# Substitutions in a minibinder against an Rrf2 family regulator

The target is an Rrf2 family transcriptional regulator from Eubacteriales.

Target sequence: MQLNITTDYAIRAVLQLAKSNKVLSTTKIAEEMNIPGNYLPSIIQKLRESGIVSVKRGAKGGSDLARPASEISLYEIINAMETTTRINRCLEPDCYCSRDATEDCKVREAYQEMQVLMDKCMQNITLADLV

Starting binder sequence: SKFERNLAEKVSKIEKPEVFLQFMKIMYPMLKDAGNLRKLRFAYRLFRSKLKKLEGISDEQKKEAKEILEEYKKVIKKLQ

All structures here are computed models, and the effects on binding are predictions that no experiment has tested.

## The binder's loop and helix 2

The K16->L candidate's affinity for the target is estimated to be close to that of the starting design. In the loop before binder helix 2, K16 only grazes target A110, while leucine rests against target M114. This nonpolar contact brings no clear benefit, so the starting design remains the current lead.

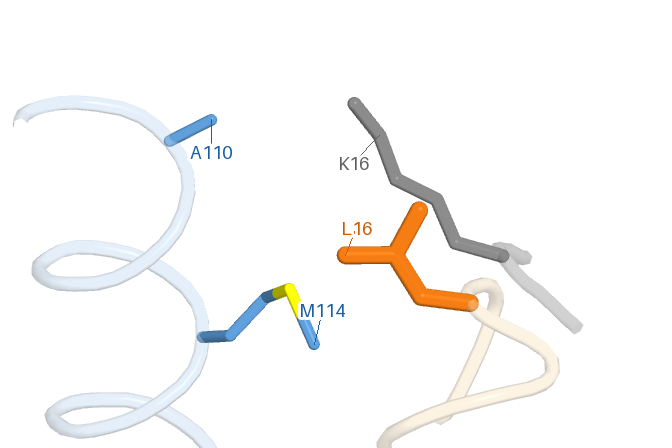
K16->L near target A110 and M114, with the old side chain in gray, the new one in orange and target residues in blue. The close-ups each come from a single predicted structure, whose polar contacts are dashed; the text goes by what most predictions agree on, which may be fewer bonds.

Modeling suggests that with A34->E the binder loses affinity. A34, in binder helix 2, sits against target L15 and L130, and its backbone hydrogen-bonds to target K19. The glutamate variant cannot be placed reliably, though a charged group plausibly fits poorly between leucines.

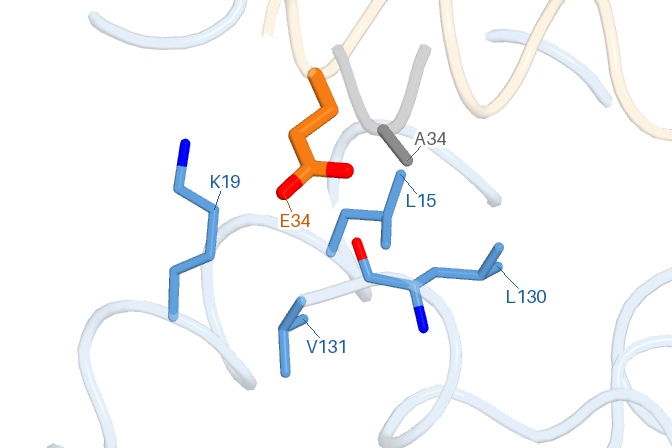
A34->E with target L15, K19, L130 and V131.

In the F23->H candidate, the predicted interaction is weakened. F23 of binder helix 2 lies on target M118 and C121. The variant's binding geometry is uncertain, but these sulfur-containing, nonpolar side chains probably suit a phenyl ring better than a smaller, polar imidazole.

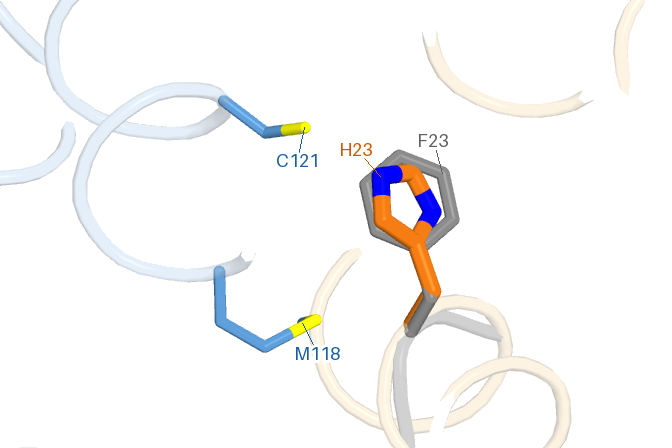
F23->H near target M118 and C121, with the variant laid onto the earlier design's pose.

Carrying K25->E, the binder is expected to attach about as firmly as before. Both side chains touch target M1 from helix 2. Glutamate adds a hydrogen bond to that residue's backbone, and binder K32 gains a salt bridge to target D8. These polar contacts may do little more than replace interactions with water, and the substitution is not kept.

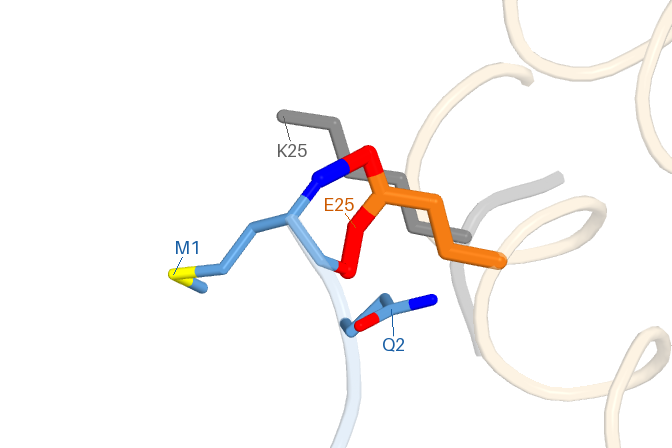
K25->E beside target M1 and Q2.

## The two ends of helix 2

The D33->Y candidate's affinity is estimated to be higher than that of the current lead. Binder D33 forms a salt bridge with target R12 but also sits near the like charge of target D8. Tyrosine removes that repulsion, hydrogen-bonds to target R12 and lies against target R12, L15 and M33, while its backbone bonds to target K19. Elsewhere, binder F3 and L31 reach target L130 and binder P29 meets target I11, though binder A34 leaves target L15. Charge relief and broader packing may both contribute. This candidate becomes the current lead.

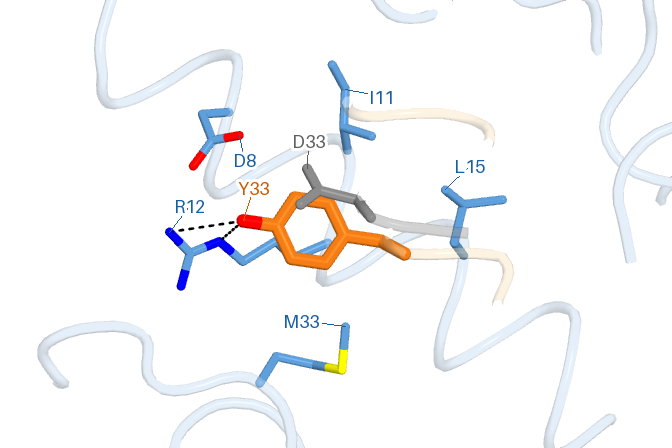
D33->Y among target D8, I11, R12, L15 and M33.

With E18->D, modeling suggests that the binder retains its affinity. Near the start of helix 2, either acid touches target M114, so the shorter side chain appears to serve as well. The current lead keeps E18.

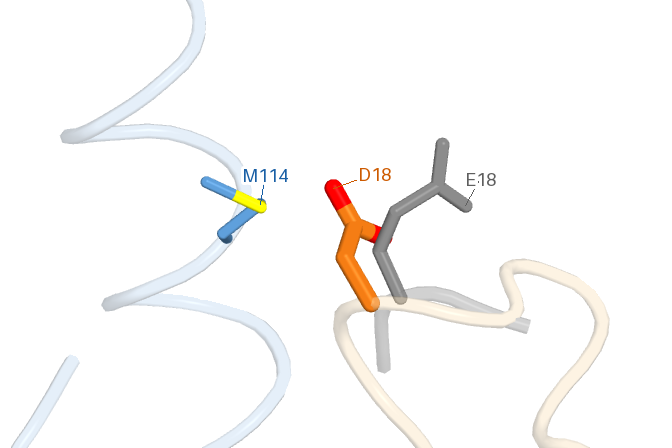
E18->D beside target M114.

In the Y33->A candidate, the modeled interaction is weakened. Alanine only brushes target I11, R12, L15 and K19, giving up the tyrosine's packing and hydrogen bonds. Among other changes, binder F3 and L31 lose target L130. Since alanine is also neutral, the tyrosine seems to offer more than the absence of a negative charge.

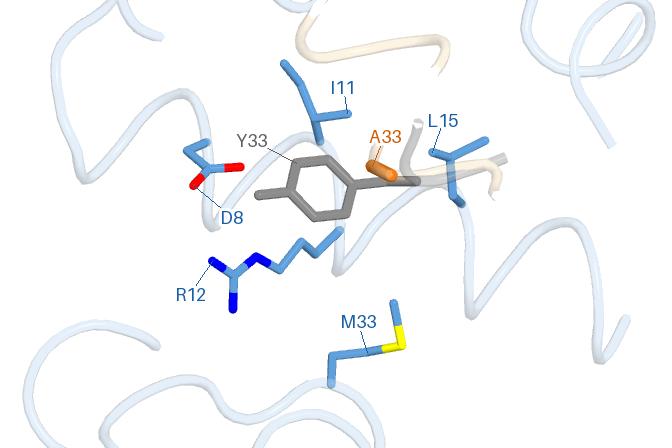
Y33->A with target D8, I11, R12, L15 and M33.

Carrying A34->Y, the binder is predicted to attach less firmly. In the current lead, A34 nestles against target L130 and V131. Tyrosine instead contacts target I11 and L15 and hydrogen-bonds to target D8, and the binder shifts on the target. Binder Q22 and F23 gain some packing, but binder N6 and Q22 lose their hydrogen bonds to the target backbone, and binder K10 leaves target C121. The ring apparently finds room at a cost to the rest of the interface.

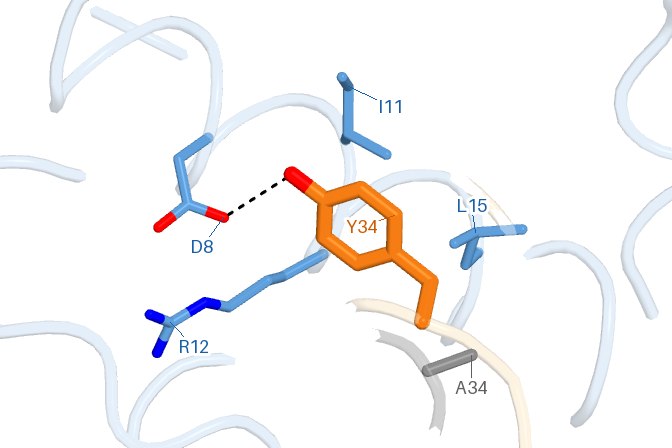
A34->Y near target D8, I11, R12 and L15, with the old binder laid onto the new pose.

The Y33->P candidate's affinity is estimated to be far below that of the current lead. No dependable bound arrangement emerges. Proline cannot reproduce the tyrosine's reach toward target R12, L15 and M33, and because it lacks a backbone NH it may also distort binder helix 2.

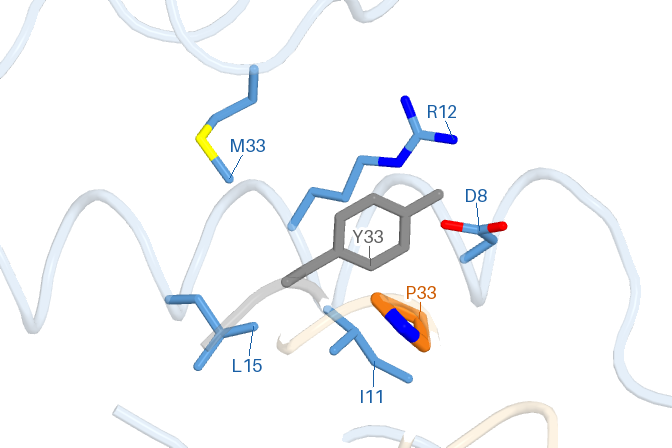
Y33->P with target D8, I11, R12, L15 and M33.

## The loop facing target E113 and M114

Modeling suggests that with K16->Y the binder gains a great deal of affinity. Where lysine only skims target E113 and M114, tyrosine lies against both and hydrogen-bonds to the glutamate. Binder Q22 and F23 also gain target M118 and I125, respectively. Some packing is lost: binder F3 with target L130, binder Y33 with target L15, and binder K39 with target D129. A broad, rigid ring probably covers this surface better than a flexible lysine. The current lead now carries K16->Y/D33->Y.

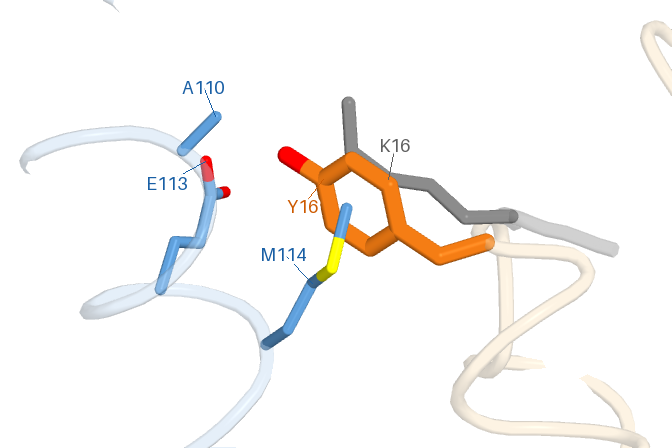
K16->Y near target A110, E113 and M114.

In the Y16->N candidate, the computed interaction is weakened. Asparagine still touches target M114 but loses target E113, while binder E18 and Q22 lose their packing with target M114 and M118, respectively. A small polar side chain seems unable to span the patch.

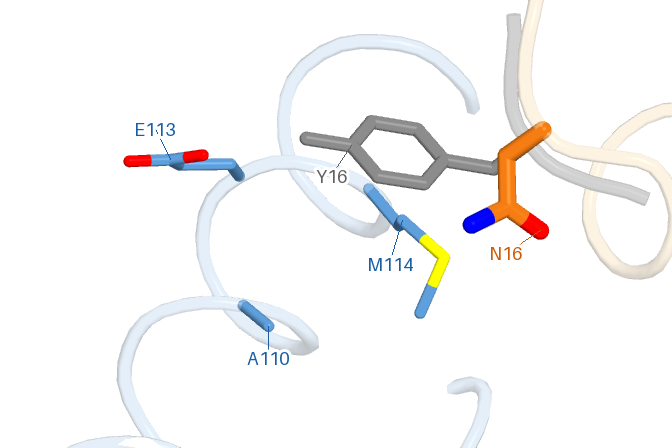
Y16->N near target A110, E113 and M114.

## Helix 3 and the end of helix 2

Carrying K39->W, the binder is expected to attach far less firmly. From helix 3, K39 hydrogen-bonds to the backbone of target D129 and V131. Tryptophan trades these bonds for packing against target D129 and L130. Binder Y16 also loses its packing with target E113, and binder M27 with target L74. The backbone at the target's C-terminus appears to favor a flexible, positively charged donor over a bulky ring.

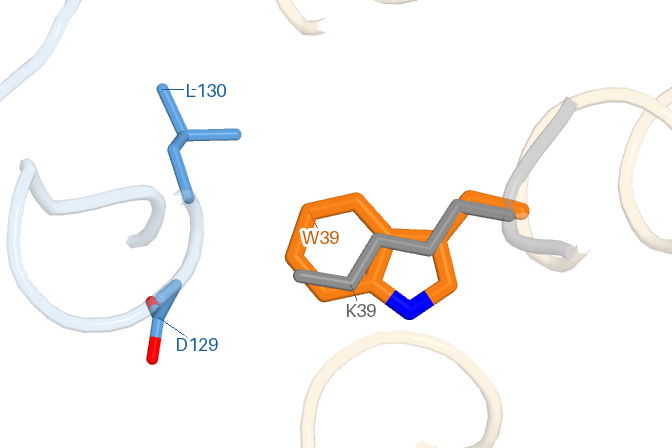
K39->W beside target D129 and L130, with the old binder laid onto the new pose.

The Y33->K candidate's affinity is estimated to be much lower than that of the current lead. The ring that lay against target R12 and M33 is gone, and the model settles on no trustworthy placement. Repulsion between lysine and target R12 is a possible cause.

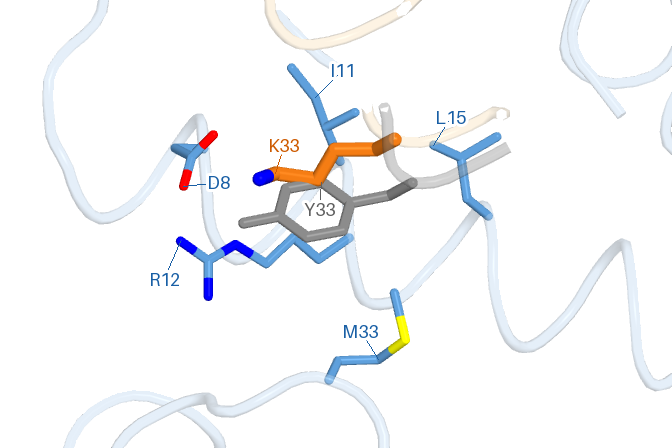
Y33->K with target D8, I11, R12, L15 and M33.

With A34->K, modeling suggests a large loss of affinity. Alanine touches target L130, whereas the lysine variant's contacts are too uncertain to interpret. As with glutamate, a long, charged side chain is probably ill suited to this tight, nonpolar spot.

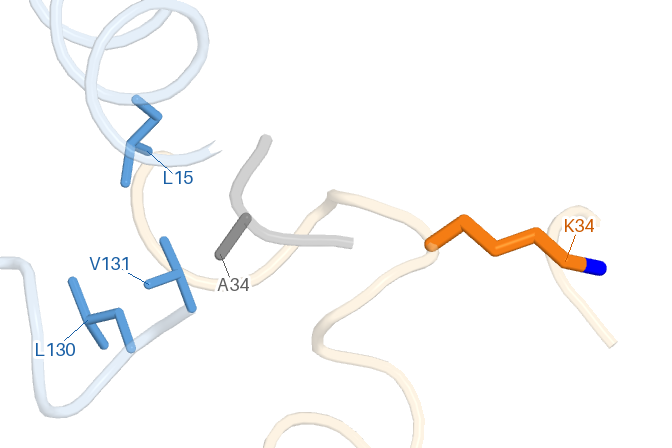
A34->K near target L15, L130 and V131, with the variant laid onto the earlier design's pose.

## Packing along helix 1, the loop and helix 2

In the Y16->L candidate, the predicted interaction is weakened. Leucine contacts target Y111 and M114 but gives up both packing and hydrogen bonding with target E113. Elsewhere, binder F3 and Y33 regain contacts while binder E18 and F23 lose some. Together with the earlier tie between leucine and lysine, this suggests that hydrophobicity alone is not enough here.

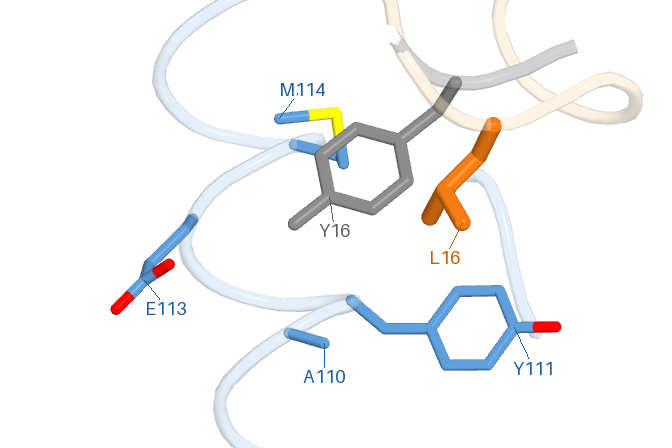
Y16->L near target A110, Y111, E113 and M114.

Carrying A34->V, the binder is predicted to hold the target less firmly. Valine touches more of the target, adding L15 and V131 to L130, and binder I26 and K39 also gain contacts. However, binder M27, M30 and Y33 part from target L74, I78 and M33, respectively. Even modest extra bulk may disturb the neighboring packing, and beta-branched valine is less favorable in a helix than alanine.

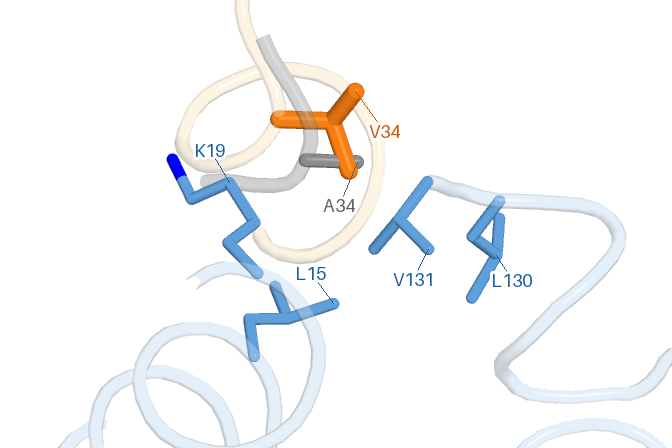
A34->V with target L15, K19, L130 and V131.

The K10->I candidate's affinity is estimated to exceed that of the current lead. In binder helix 1, either residue lies against target C121, N124 and I125. Farther off, binder M30 exchanges target I78 for L15, and binder M27 leaves target L74. The contacts alone do not explain the gain, but isoleucine may cover this largely nonpolar patch without the cost of partly burying a charge. K10->I joins the current lead.

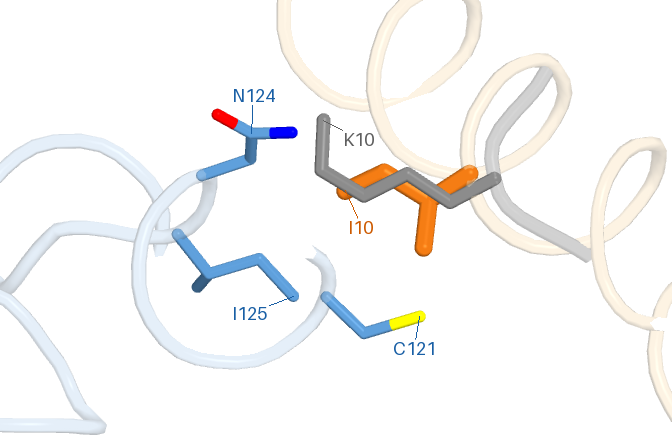
K10->I against target C121, N124 and I125.

Modeling suggests that with Y16->E the binder loses affinity. Glutamate keeps target M114 but no longer engages target E113, whose like charge may repel it. Binder I10, I14 and I26 also lose packing with target N124, C121 and L3, respectively, although binder M27 regains target L74.

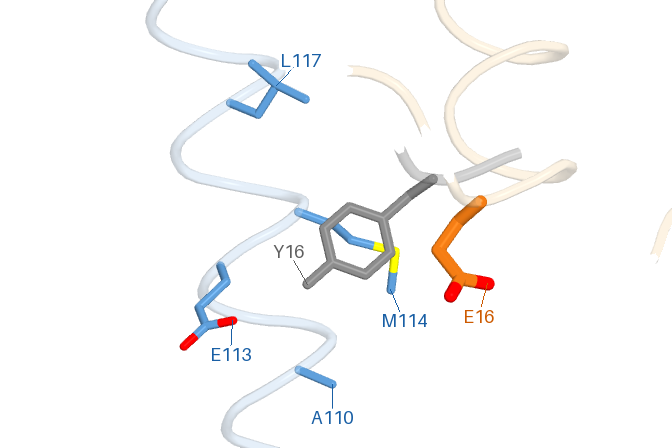
Y16->E near target A110, E113, M114 and L117.

In the Y16->F candidate, the modeled interaction is preserved. Phenylalanine cannot make the hydrogen bond to target E113, yet it still lies on target E113 and M114 and also reaches target L117. Binder M30 loses target L15. The aromatic ring therefore seems to matter more than the hydroxyl. The current lead keeps Y16.

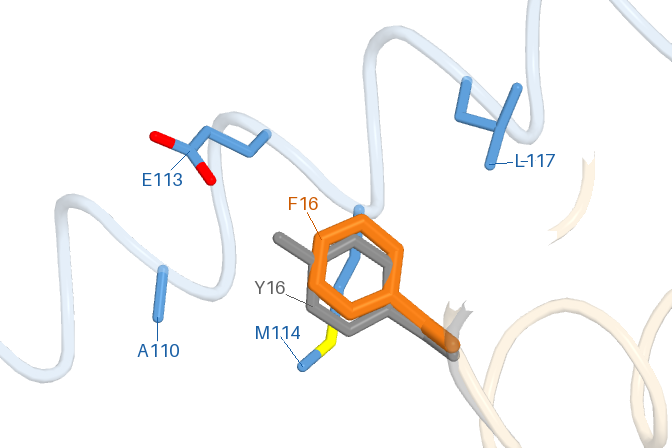
Y16->F near target A110, E113, M114 and L117.

## The whole interface

The best design overall carries K10->I/K16->Y/D33->Y. It is predicted to bind far better than the starting design, and its interface is modeled with confidence.

Final binder sequence: SKFERNLAEIVSKIEYPEVFLQFMKIMYPMLKYAGNLRKLRFAYRLFRSKLKKLEGISDEQKKEAKEILEEYKKVIKKLQ

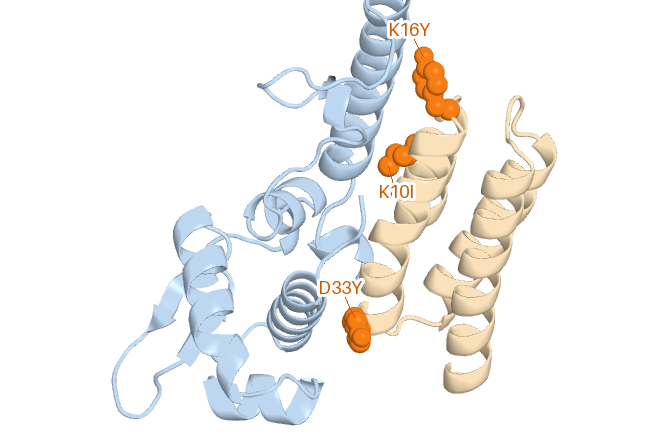
The final complex, with the target in pale blue, the binder in pale orange and the side chains that differ from the start as orange spheres.

The predictions favor a nonpolar center with an aromatic residue toward each end of binder helix 2. In the center, binder V19, F23, I26 and M30 cover a target surface that includes L74, I78, M114, M118, C121 and M122. Of these binder positions only 23 is probed, and it prefers phenylalanine to histidine. Alongside, binder position 10 favors isoleucine over lysine against target C121 and I125.

At binder position 16, the models favor tyrosine or phenylalanine across target E113 and M114, ahead of lysine, leucine, asparagine or glutamate. At binder position 33 they favor tyrosine, which in the final model packs against target D8, R12 and M33 and hydrogen-bonds to the first two. Aspartate and alanine fall short there, and lysine and proline fall far short.

Binder position 34 does best as a small alanine against target L15 and L130, and position 39 as a lysine bonding to the target's C-terminal backbone. Binder positions 18 and 25 tolerate the acidic substitutions tried, without gain. The predictions argue against enlarging binder A34, replacing binder K39 with a bulky ring, or putting charge at either aromatic position.